The starting design was an 87-residue helical minibinder that lay with its first and third helices against its target, glutaredoxin.

Target sequence: MTRVKIYSTGTCPICDKAKSLLTKWGVAYQEIRVDQDQAGLKEMMQVSNNARTVPQITIDEKWIGGFTELTELHMDGELDDLIESPD

Starting binder sequence: HPSKEERVVGILEDLIEILGDIAKEFKKVSDDQKTLNRILSMRQKMINTLSDFRKYGGSVDDLRETVKPFAQFIEKMQAEITRVQNQ

Predicted complex (target, then binder):
Amino acid sequence: MTRVKIYSTGTCPICDKAKSLLTKWGVAYQEIRVDQDQAGLKEMMQVSNNARTVPQITIDEKWIGGFTELTELHMDGELDDLIESPD
Amino acid sequence: HPSKEERVVGILEDLIEILGDIAKEFKKVSDDQKTLNRILSMRQKMINTLSDFRKYGGSVDDLRETVKPFAQFIEKMQAEITRVQNQ
Repeated sequence: MTRVKIYSTGTCPICDKAKSLLTKWGVAYQEIRVDQDQAGLKEMMQVSNNARTVPQITIDEKWIGGFTELTELHMDGELDDLIESPD
Repeated sequence: HPSKEERVVGILEDLIEILGDIAKEFKKVSDDQKTLNRILSMRQKMINTLSDFRKYGGSVDDLRETVKPFAQFIEKMQAEITRVQNQ
């Protein structure tokens, strides 16, 4: 069911906005709080080629990037497959 | 699903709001007026870009292409806030 992961912290306003956008668009996601989960931090660095910033996003285990890349995928309709249909 | 134009306009509106929030957060942690003015100037540029599109029309694809540098700037400013907070 959950094809999207977002790596985040509790003190990250841009992470909060990314999550709000995913929710607004109807895209389910799993949040990994790297400030509370040392294994999650290691996972983020491994999938993101050692990025140390949040947010980082994967779709189907593929690293997409951060906030910028998420907005581009949405604008281009690339997230339409991930949107839960009301019907 | 929203049209491409609705997606792009919506993203720009969200980025304008996000950068305003970032300016407020930056003021709380730093007296660096030069950086604050860069944040506010970029926010105004985003406002003008959207306003010009609404008044004079134009290509949705051209408007879409303005988002990447705006979103990248937002990510850079979030990183700067984190750097300042860790001093």

All structures and binding changes here came from a model's predictions, and none was measured.

On binder helix 1, Val8, Ile11, Leu15 and Ile18 covered a largely nonpolar target surface that included Trp25, Phe67 and Met75, while the binder's Asp14 and Glu17 paired with target lysines. On helix 3, Arg64 reached the target's Glu72 and Asp76, and Glu75 hydrogen-bonded to the target backbone at Phe67 and Thr68. Each mutant was compared with the parent sequence, meaning the best design up to that point.

## R64K

R64K, on helix 3, left computed binding about where it was. The arginine had formed salt bridges with the target's Glu72 and Asp76 and rested on Met75. The shorter lysine kept all but the Glu72 bridge, which suggested that this pairing was dispensable.

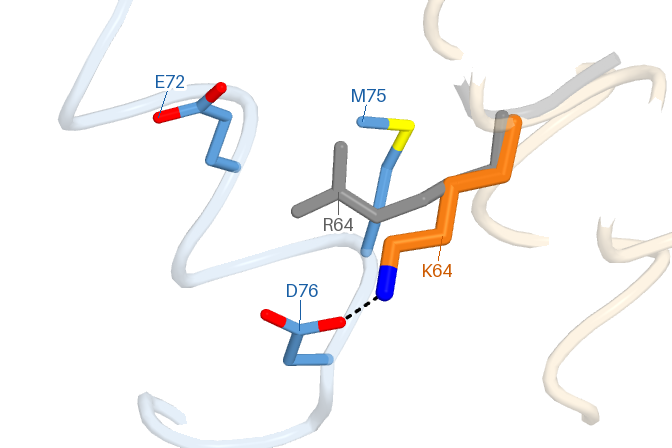
R64K near target Glu72, Met75 and Asp76, with the old side chain gray, the new one orange and target residues blue. These views use one predicted model apiece and draw its polar contacts as dashes; the discussion ignores those that don't recur across predictions.

## D21S

The helix 1 mutant D21S ranked level with the parent sequence. Aspartate had only grazed the target's Lys17, so there was probably little to lose when serine made no lasting contact.

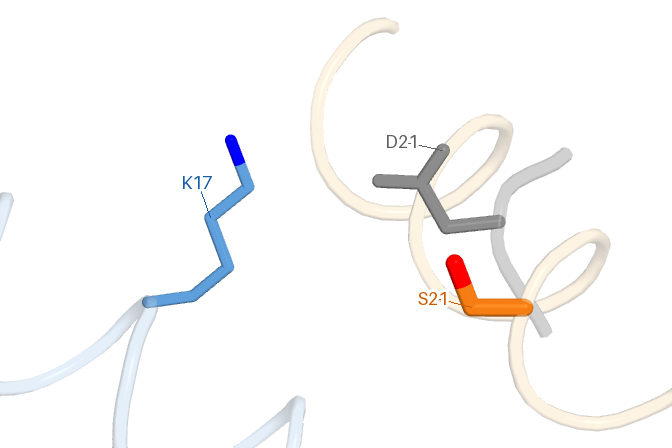
D21S beside target Lys17.

## E75R

E75R was expected to reduce affinity. From helix 3, the glutamate had hydrogen-bonded to the backbone of target Phe67 and Thr68 and to the Thr68 side chain, besides lying against Phe67. Arginine gave all this up and leaned on target Ile14. It removed a like-charge pairing with target Glu69, but that apparently could not repay the loss of a hydrogen-bond acceptor.

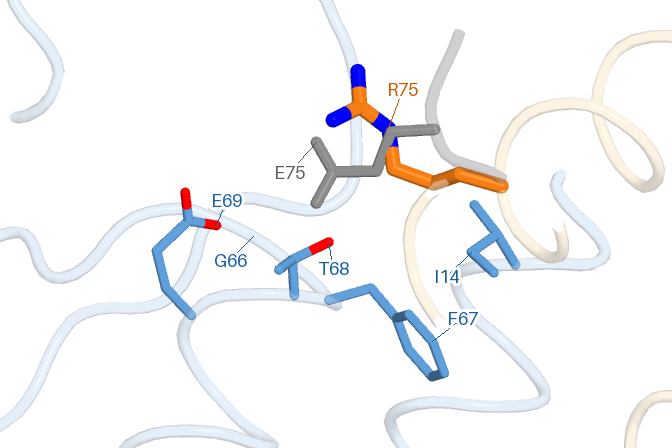
E75R with target Ile14, Phe67, Thr68 and Glu69.

## H1M

With H1M, at the binder's N-terminus, predicted affinity hardly moved. Histidine had touched target Ile83, whereas methionine touched Asp80. Elsewhere, binder Ile74 lost contact with target Ile14.

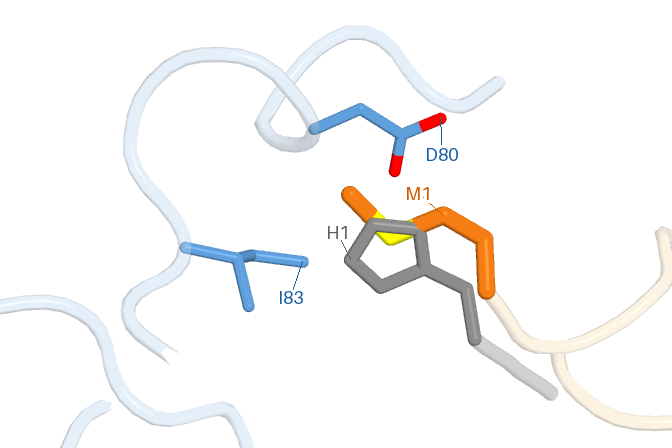
H1M near target Asp80 and Ile83.

## I74A

Computed binding went up with I74A, and this mutant became the parent sequence. The helix 3 isoleucine had pressed against target Ile14, which alanine scarcely reached, so the local contact did not explain the gain.

Removing bulk may have let the helices settle differently. Binder Asp14 switched its salt bridge from target Lys24 to Lys17, binder Pro2 replaced Ile11 against target Trp25, and binder Lys68 came away from target Glu72.

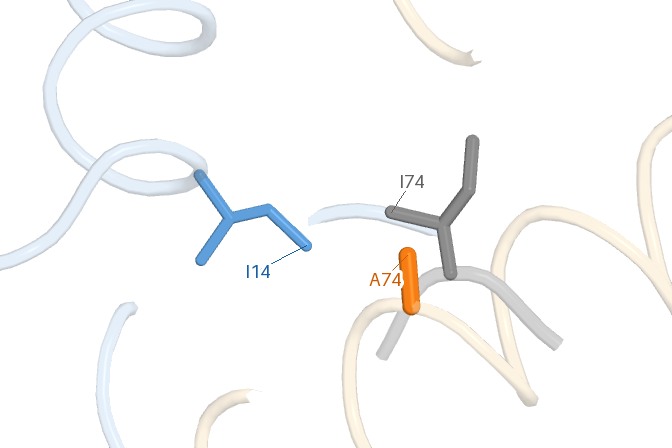
I74A beside target Ile14.

## L15K

L15K made the design far less likely to bind, by the model. The helix 1 leucine had sat against target Phe67. Lysine still reached that ring and added a hydrogen bond to target Thr71, but several contacts elsewhere disappeared, including that of binder Val67 with target Met75. The likely cost was burying a charge on a nonpolar patch, where one hydrogen bond replaces water poorly.

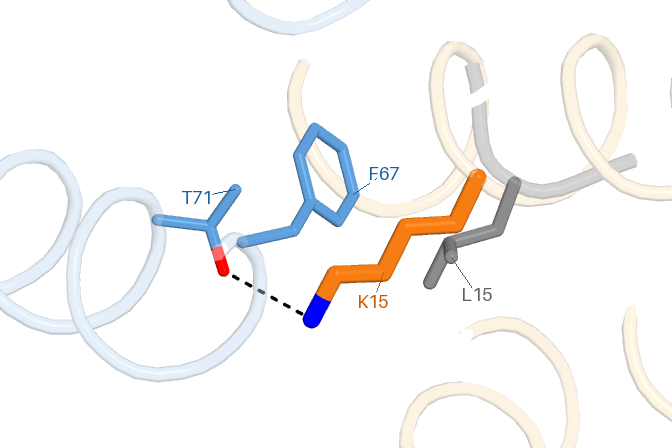
L15K with target Phe67 and Thr71.

## E75D

The E75D mutant ranked far lower than the parent sequence. Aspartate kept the charge and the hydrogen bonds to target Thr68, but lost the bond to the Phe67 backbone and the contact with target Ile14. A new salt bridge from binder Lys68 to target Glu72 did not compensate. Taken with E75R, this suggested that the site needed both a carboxylate and the reach of glutamate's extra methylene.

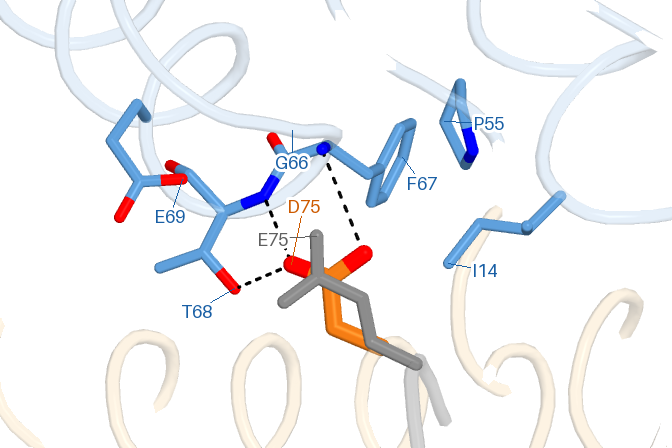
E75D with target Ile14, Phe67, Thr68 and Glu69.

## R38M

R38M was expected neither to help nor to hurt. This position lay on helix 2, where neither arginine nor methionine made a consistent contact with the target.

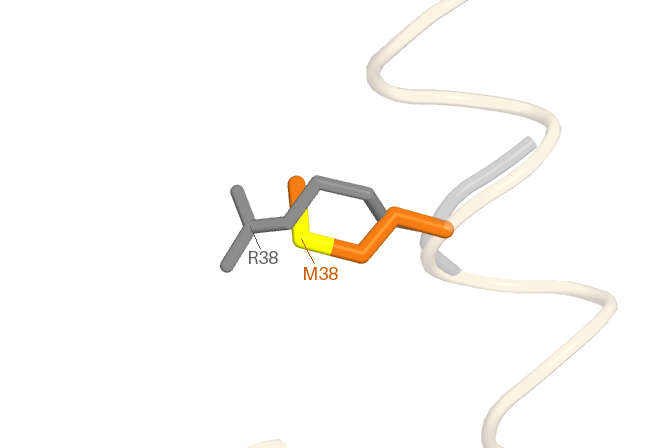
R38M, with no target residue near enough to draw.

## I18L

I18L was expected to enhance affinity, and it joined I74A in the parent sequence. On helix 1, isoleucine had contacted the target's Ile14, Lys17 and Phe67. Leucine kept these and also reached Pro13, so moving the side chain's branch outward may have fitted this patch better. Among other shifts, binder Ile11 returned to target Trp25, and binder Asp14 regained its salt bridge with target Lys24.

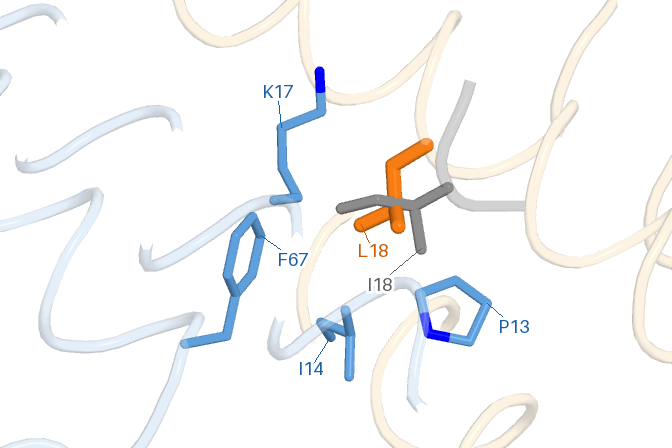
I18L with target Pro13, Ile14, Lys17 and Phe67.

## R64K with I18L and I74A

In this background, R64K made no appreciable difference to computed binding. Both arginine and lysine lay on target Met75 and paired with Asp76, so either long, positive side chain seemed adequate.

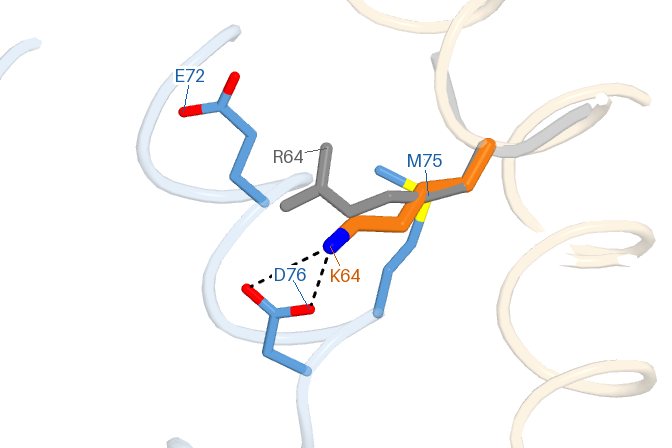
R64K near target Glu72, Met75 and Asp76.

## K68Y

The helix 3 mutant K68Y was about as likely to bind as the parent sequence, by the model. Lysine had only brushed the target's Thr68 and Glu72. Tyrosine settled against Thr68, and binder Gln72 and Gln78 gained hydrogen bonds to the target, but the additions brought no evident benefit.

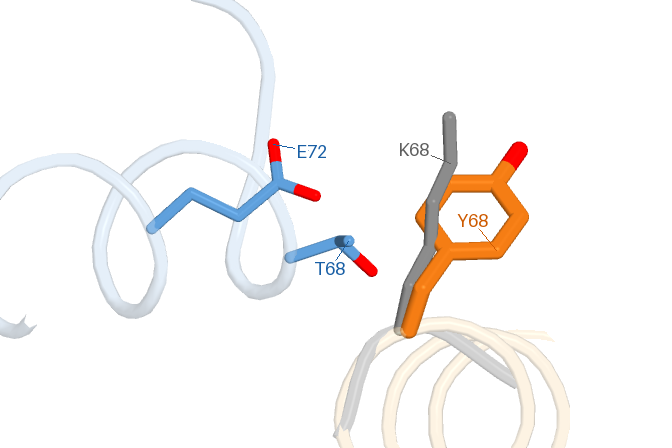
K68Y beside target Thr68 and Glu72.

## K68V

K68V left the ranking essentially unchanged. Valine made firmer contact with target Glu72 than lysine had, and salt bridges appeared from binder Lys4 to target Asp76 and from binder Arg64 to target Glu72. With charged, aromatic and small branched residues faring alike, position 68 appeared to be peripheral.

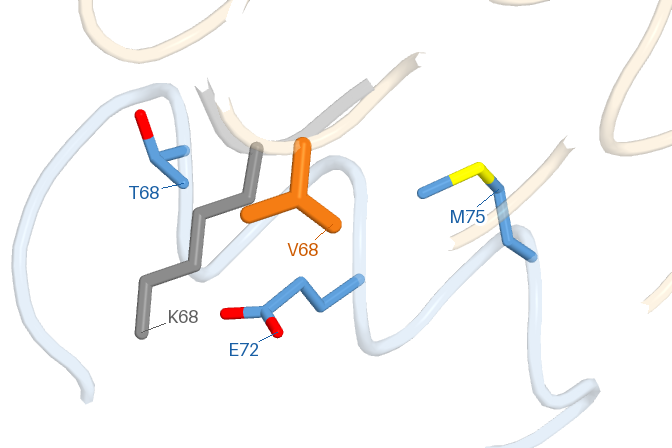
K68V with target Thr68, Glu72 and Met75.

## D14E

Predicted affinity held steady with D14E on helix 1. Like aspartate, glutamate lay against target Leu21 and bridged to both Lys17 and Lys24. Flexible lysines could presumably adjust to a change in acid length, unlike the target backbone facing binder position 75.

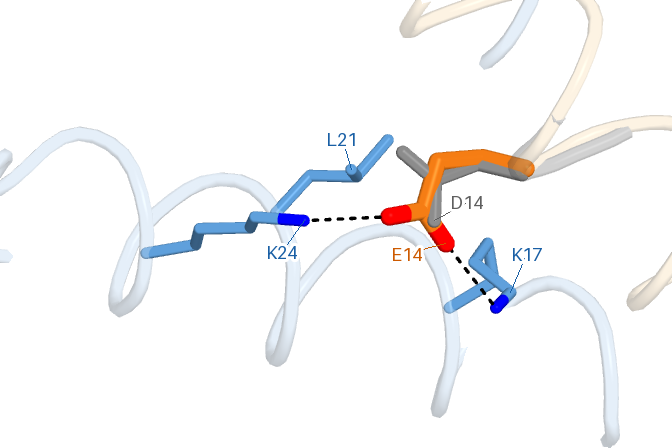
D14E with target Lys17, Leu21 and Lys24.

## Q78L

Q78L, on helix 3, was expected to hurt binding. Glutamine had rested on the target's Cys12 and Ile14, whereas leucine shifted to Pro13 and Ile14. Binder Leu18 lost its contacts with that same pair, and binder Glu25 lost target Pro13. The new leucine may therefore have competed with helix 1 for a surface that was already covered.

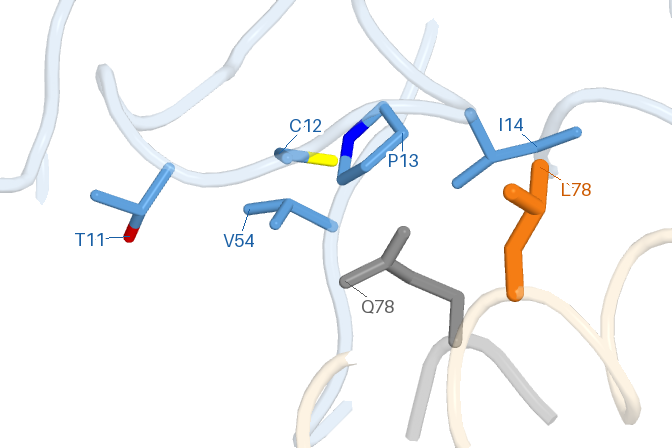
Q78L near target Cys12, Pro13 and Ile14.

## V67I

V67I ranked alongside the parent sequence. Both side chains met target Met75 from helix 3, and the added methyl group found no new partner.

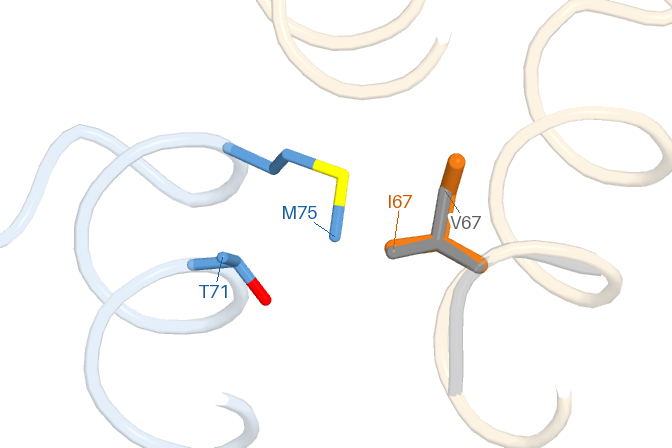
V67I beside target Thr71 and Met75.

## I11L

The I11L mutation had little effect on computed binding. Leucine occupied the same site as the helix 1 isoleucine, among the target's Trp25, Thr71, His74 and Met75. The same swap had extended the contacts of binder position 18, but here it reached nothing further.

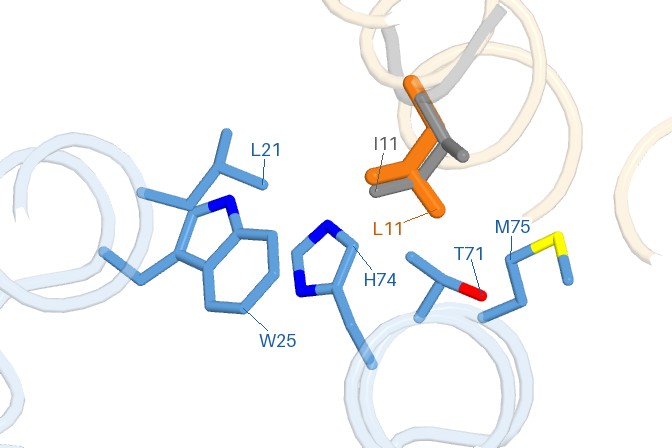
I11L with target Trp25, Thr71, His74 and Met75.

## D31G

No real change in affinity was expected from D31G. The residue sat in a binder loop and had no persistent target contact as either aspartate or glycine.

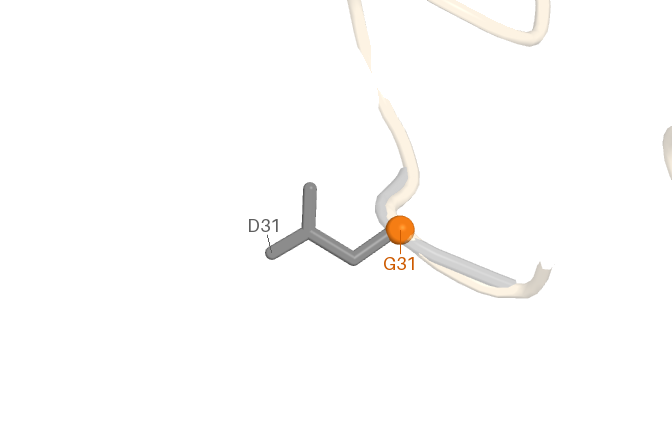
D31G, with no target residue within drawing range.

## K4M

K4M, near the start of helix 1, was neutral by the model. Lysine and methionine each just skimmed target Met75. Hydrogen bonds appeared from binder His1 to target Asp80 and from binder Gln78 to the target's Ile14 backbone, without lifting the mutant above the parent sequence.

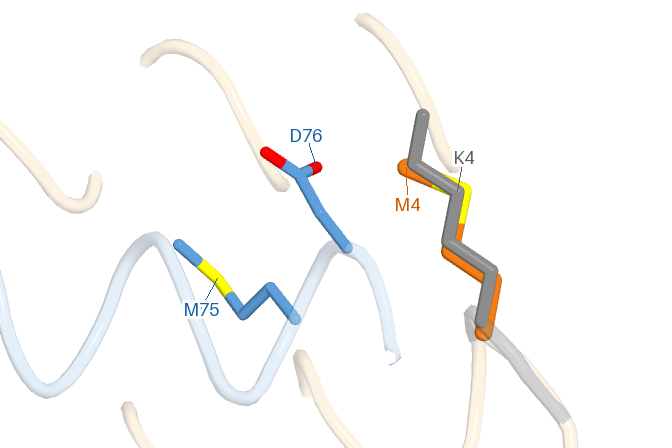
K4M near target Met75 and Asp76.

## The final design and what the target favored

The best design carried only I18L and I74A. It ranked far higher than the starting design, and its interface was predicted with confidence.

Final binder sequence: HPSKEERVVGILEDLIELLGDIAKEFKKVSDDQKTLNRILSMRQKMINTLSDFRKYGGSVDDLRETVKPFAQFAEKMQAEITRVQNQ

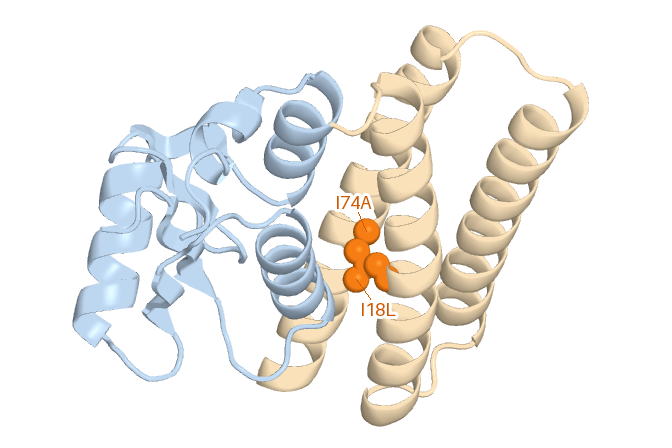
The final complex, with the target pale blue, the binder pale orange and the I18L and I74A side chains as orange spheres.

The predictions favored a nonpolar stripe along binder helix 1: isoleucine or leucine at 11, leucine at 15 against target Phe67, and leucine at 18 extending to target Pro13. Beside it, either acidic residue at binder position 14 suited the target's Lys17 and Lys24.

On helix 3, they favored glutamate at 75 for its hydrogen bonds to the target backbone at Phe67 and Thr68, alanine over isoleucine at 74, and glutamine over leucine at 78. Arginine or lysine at 64 served to pair with target Asp76, and valine or isoleucine at 67 to cover target Met75. Binder positions 1, 4, 21, 31, 38 and 68 were indifferent to the mutations tried.

By the model, the changes most to be avoided were placing lysine at 15 and shortening Glu75 to aspartate, followed by reversing the charge at 75 or putting leucine at 78.